The nanobody covers a largely helical surface on a response regulator from the Telluria group of bacteria. Alanines, prolines and leucines make up much of this patch, with acidic and other polar side chains along its border. Binding effects here are computational predictions, as are the structures, and nothing rests on experimental measurement.

Target sequence: MSTHILILDDDPDVATAARLLLRRRHEQVVTLCDPAALPALLAQGPDAVPDVVLLDLNFTPGFIDGAEGLALLDLLLAQTSPPAVIAMTAYADVPLAVAALQRGAGDFITKPWDNARLVAAVDQALARRAARRTR

Starting nanobody sequence: QVQLVESGGGLVQPGGSLRLSCVDSRSTFDIYLANWYRQAPGKERELVAALIRNGTPAYADSVKGRFTISRDNAKNTVYLQMRDLKPEDTAVYYCNLLYLGPEGYNPWGQGTQVTVSS

Numbering runs sequentially along each chain and follows no antibody scheme. In the starting model, the binder's CDR1 and CDR3 lie against the target stretch from A67 to L75, while CDR2 covers target P35, A36, P39 and A40. The framework takes part too: binder L47 rests on target L42 and A43, and binder Y37, E44 and R45 meet target A78 to T80. Every swap is in the binder, and each mutant is compared with the parent sequence, meaning the best design up to that point.

For this binder, Y32L is predicted to hinder binding severely. In the parent sequence, this CDR1 tyrosine lies against target E68 and A71. Leucine keeps some hydrophobic bulk but gives up the flat ring and the hydroxyl, which may both suit a spot where an acid sits beside an alanine. The mutant has no reliable pose, so its own contacts are unknown.

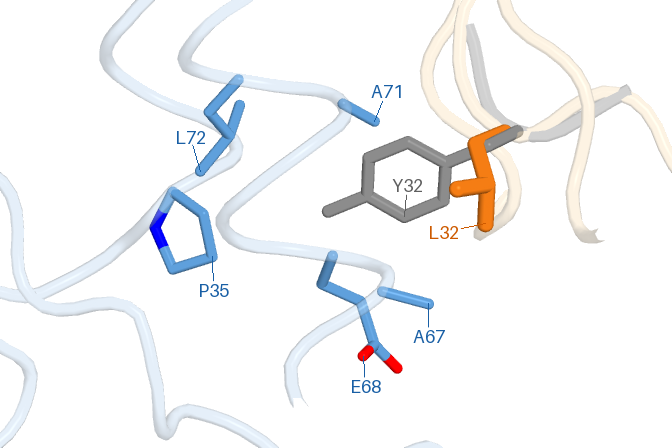
Y32L overlaid on the parent's pose near target E68 and A71, with the old side chain gray, the new one orange and target residues blue. Dashes in these pictures mark polar contacts in a single prediction; the text follows the consensus of the predictions, so the two can differ.

Here's what A50Y and L100F do together: they lower predicted affinity sharply. Binder A50 in CDR2 only grazes target P39, and binder L100 in CDR3 rests on target A67 and E68. Both swaps put a rigid ring where a smaller side chain stood, so crowding is plausible. The model cannot place the mutant with confidence, and this pair alone does not show which swap is responsible.

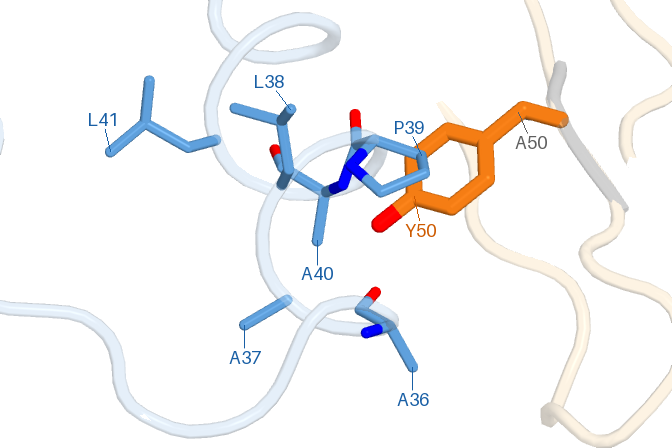
A50Y overlaid on the parent's pose, with target residues A36 to L41.

With L98F, the binder is expected to hold the target much less firmly. The CDR3 leucine sits against target L75, one aliphatic side chain on another. Phenylalanine is also hydrophobic, but its ring is broader and may not fit this part of the helix. No dependable pose emerges to check that idea.

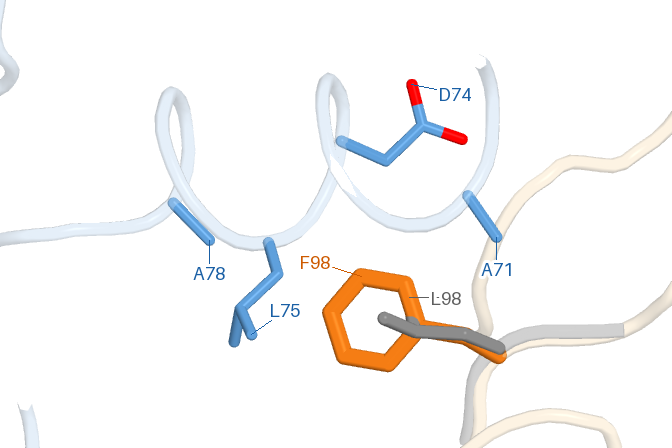
L98F beside target A71, D74, L75 and A78.

N106D is strongly unfavorable for predicted binding. Binder N106 in CDR3 lies against target D74 and forms a hydrogen bond with it. Aspartate has nearly the same shape, but it cannot normally donate that bond, and it brings a negative charge up to another. Repulsion and the missing donor are the likely causes, although the mutant's position on the target is uncertain.

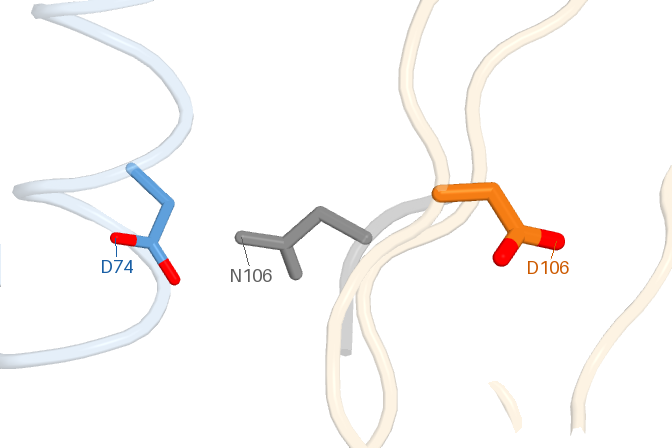
N106D overlaid on the parent's pose next to target D74.

For the variant with L33V and A50M, the computed strength of binding shrinks. Binder L33 in CDR1 leans on target L75, and the shorter valine may fail to reach it. Methionine, meanwhile, needs more room than binder A50 takes up beside target P39. Either could account for the loss, and there is no trustworthy pose to help decide.

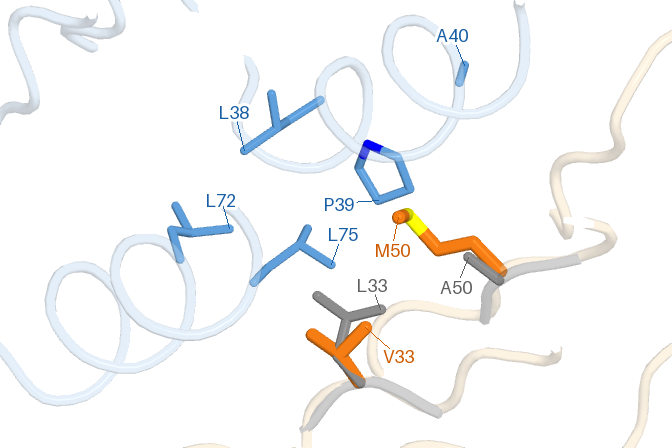
A50M and L33V overlaid on the parent's pose near target P39, L72 and L75.

For this binder, N35L is predicted to hinder binding greatly. Binder N35 in CDR1 makes only glancing contact with target L75, so a leucine might seem a natural partner. That slight contact does not explain the result, and the mutant has no settled pose. The asparagine may help support the binder's own loops.

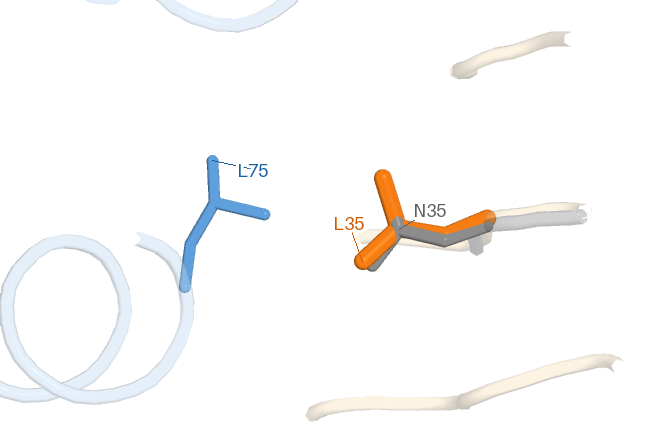
N35L overlaid on the parent's pose beside target L75.

Together, Y32F and G104L lower expected affinity by a wide margin. Phenylalanine keeps the ring that binder Y32 lays against target E68 and A71, but drops the hydroxyl. Leucine adds a bulky nonpolar group in CDR3, where binder G104 just brushes the charged target residues D74 and R103. The mutant is not placed reliably, and the loss cannot be assigned to either swap.

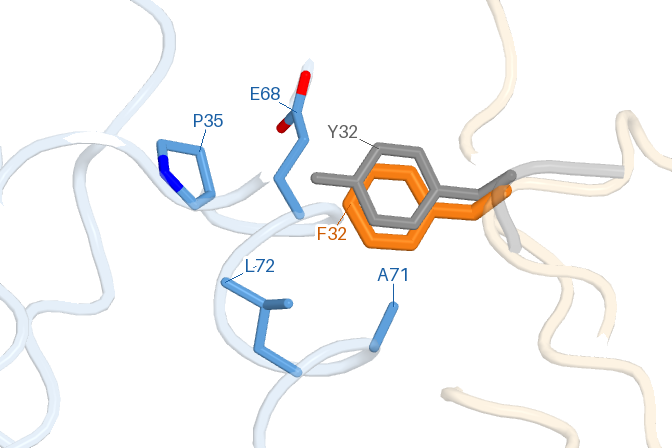
Y32F overlaid on the parent's pose near target P35, E68, A71 and L72.

With L100F alone, the binder is modelled to hold the target far less firmly. The leucine's contacts are with target A67 and E68, where an aromatic ring may be too wide or too stiff, though no credible pose shows this. The swap is therefore damaging enough to explain the earlier result with A50Y, whose own effect stays unknown.

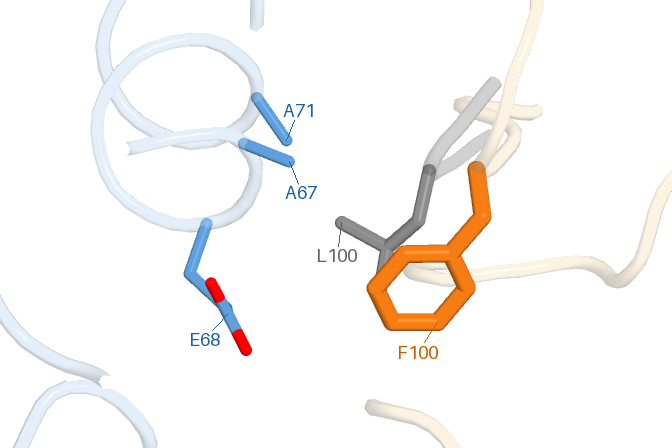
L100F overlaid on the parent's pose near target A67, E68 and A71.

G55A is unfavorable in the prediction. Binder G55 in CDR2 lies at the fringe of the interface, scarcely meeting target A36, and the mutant's pose is uncertain. Glycine permits backbone angles that are costly for alanine, so the added methyl may disturb the turn of the loop.

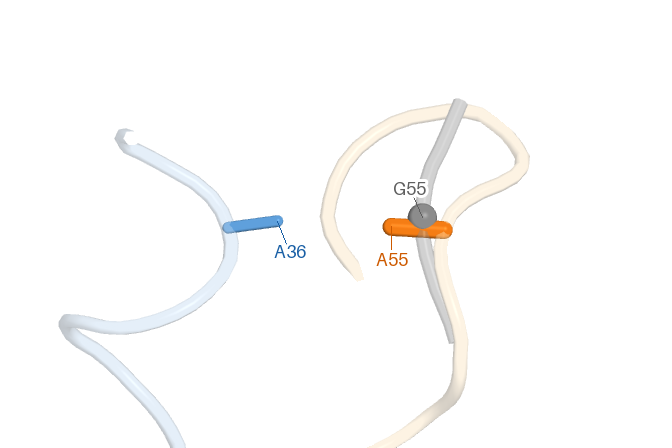
G55A beside target A36.

For the G104T variant, the predicted strength of binding grows. Like the glycine before it, the threonine makes only light contact with target D74 and R103, so the contacts do not explain the gain. It may restrain CDR3 while remaining small and polar enough for these charged neighbors. G104T is carried forward into the parent sequence.

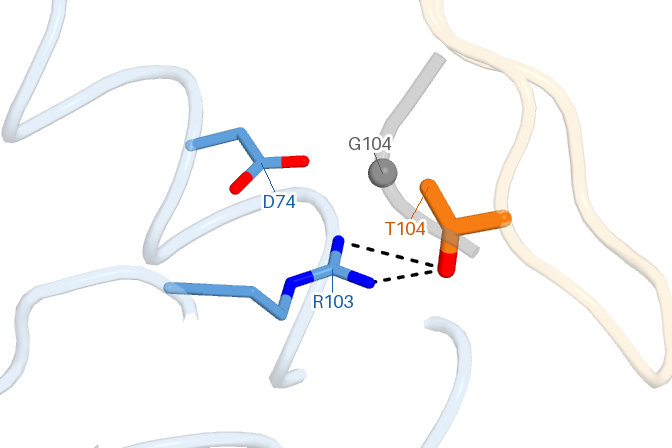
G104T beside target D74 and R103.

For this binder, L98K is expected to hinder binding badly. The swap puts a long, positively charged side chain where leucine meets target L75. Although target D74 is close by, any attraction to it probably fails to repay the cost of burying a charge against a hydrophobic surface. The model finds no convincing pose.

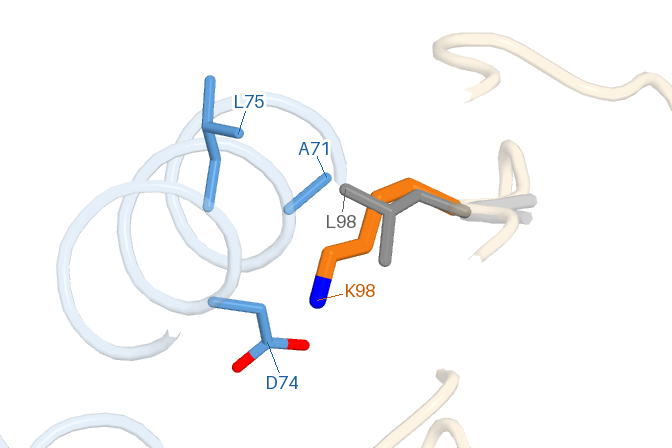
L98K overlaid on the parent's pose near target A71, D74 and L75.

Here's what Y32L does now that T104 is present: it again lowers predicted affinity steeply. In this parent sequence, the tyrosine covers target L72 as well as E68 and A71. The mutant once more lacks a reliable pose, so the change in CDR3 does not appear to relieve the need for tyrosine in CDR1.

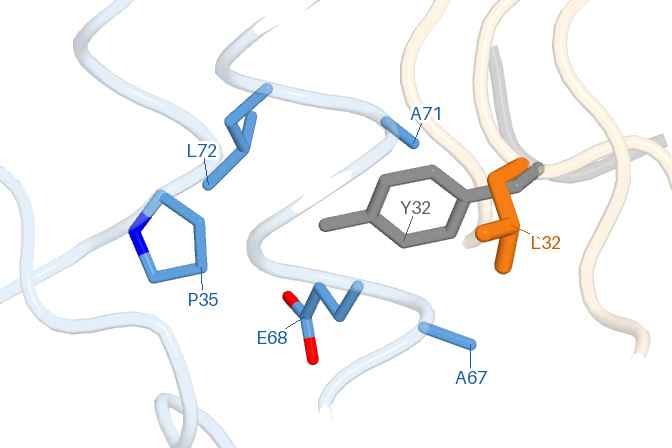
Y32L overlaid on the parent's pose near target E68, A71 and L72.

With L98I, the binder is predicted to hold the target more firmly. Leucine rests on target L75, whereas isoleucine keeps that contact and also lies against target A71 and D74. The two side chains are the same size, but isoleucine branches closer to the backbone, which seems to fit this helix face better. Taken with the phenylalanine and lysine results, this suggests a site that favors a compact aliphatic group. L98I joins the parent sequence.

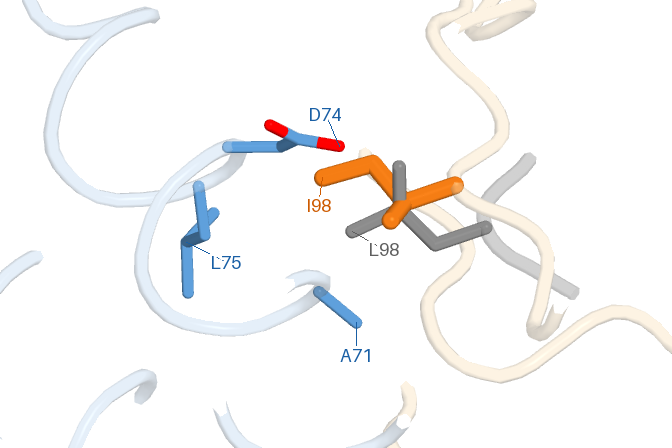
L98I against target A71, D74 and L75.

The pair L33F and I52T is favorable for computed binding. Where binder L33 meets target L75, phenylalanine spreads across target P39, A71, L72 and L75, bridging the two helical stretches. In CDR2, T52 keeps the contact with target A36 that isoleucine has in the parent, and binder T56 now settles on A36 too. The ring's wider hydrophobic coverage is a plausible source of the gain, but neither swap is tested alone. Both enter the parent sequence.

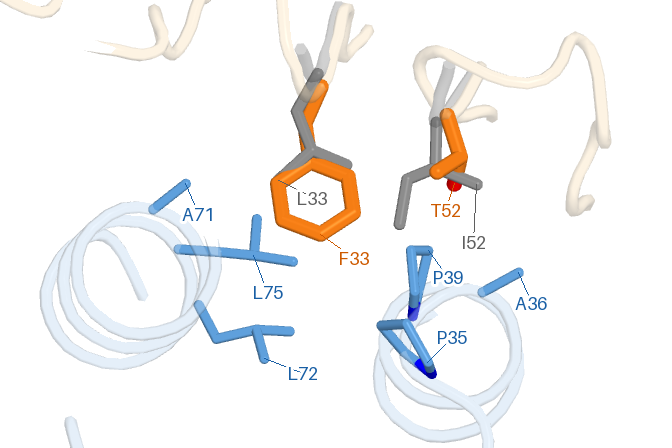
L33F and I52T with target P35, A36, P39, A71, L72 and L75.

For the variant with Y32I and Y59H, the predicted strength of binding shrinks a great deal. In this parent sequence, binder Y32 forms a hydrogen bond to target E68 and lies against both E68 and A71. Isoleucine retains only the A71 contact, and binder T56 also loses its contact with target A36. At binder position 59 in CDR2, histidine skims target A43 just as tyrosine does. Losing E68 fits the other results at position 32, although Y59H may contribute. Neither swap is kept.

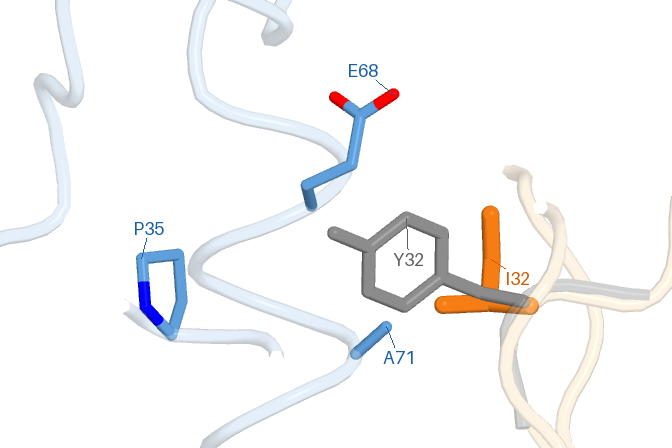
Y32I near target P35, E68 and A71.

The best design carries L33F, I52T, L98I and G104T. It is predicted to bind far better than the starting nanobody, and its interface is modelled with confidence.

Final nanobody sequence: QVQLVESGGGLVQPGGSLRLSCVDSRSTFDIYFANWYRQAPGKERELVAALTRNGTPAYADSVKGRFTISRDNAKNTVYLQMRDLKPEDTAVYYCNLIYLGPETYNPWGQGTQVTVSS

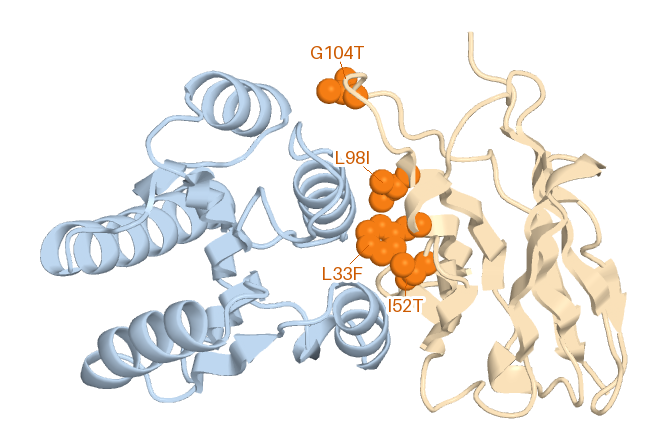
The whole final complex, with the target pale blue, the binder pale orange and the side chains that differ from the start as orange spheres.

The predictions favor close hydrophobic cover over target P39, A71, L72 and L75, with shape chosen position by position. Binder position 98 does best with isoleucine, and the best design has phenylalanine at 33, introduced together with threonine at 52. Position 100 prefers leucine to phenylalanine and ends up against target F63 and A67. Over the other helical stretch, binder A50, T52, T56 and A58 offer small side chains to target A36, P39 and A40, with binder L47 covering P39, L42 and A43.

Around that center, the models favor hydrogen-bond partners: tyrosine at binder 32 for target E68, asparagine at 106 for target D74, and a small polar threonine nearby at 104. The final model also has bonds that no swap tests, from binder Y37 to target Q79, from binder R45 to the backbone of target A78, and from the backbone of binder G101 and P102 to target R103. The predictions argue against an aliphatic residue at binder 32, phenylalanine at 98 or 100, lysine at 98 and an acid facing target D74. They also favor keeping binder N35 and G55, even though both make little contact with the target.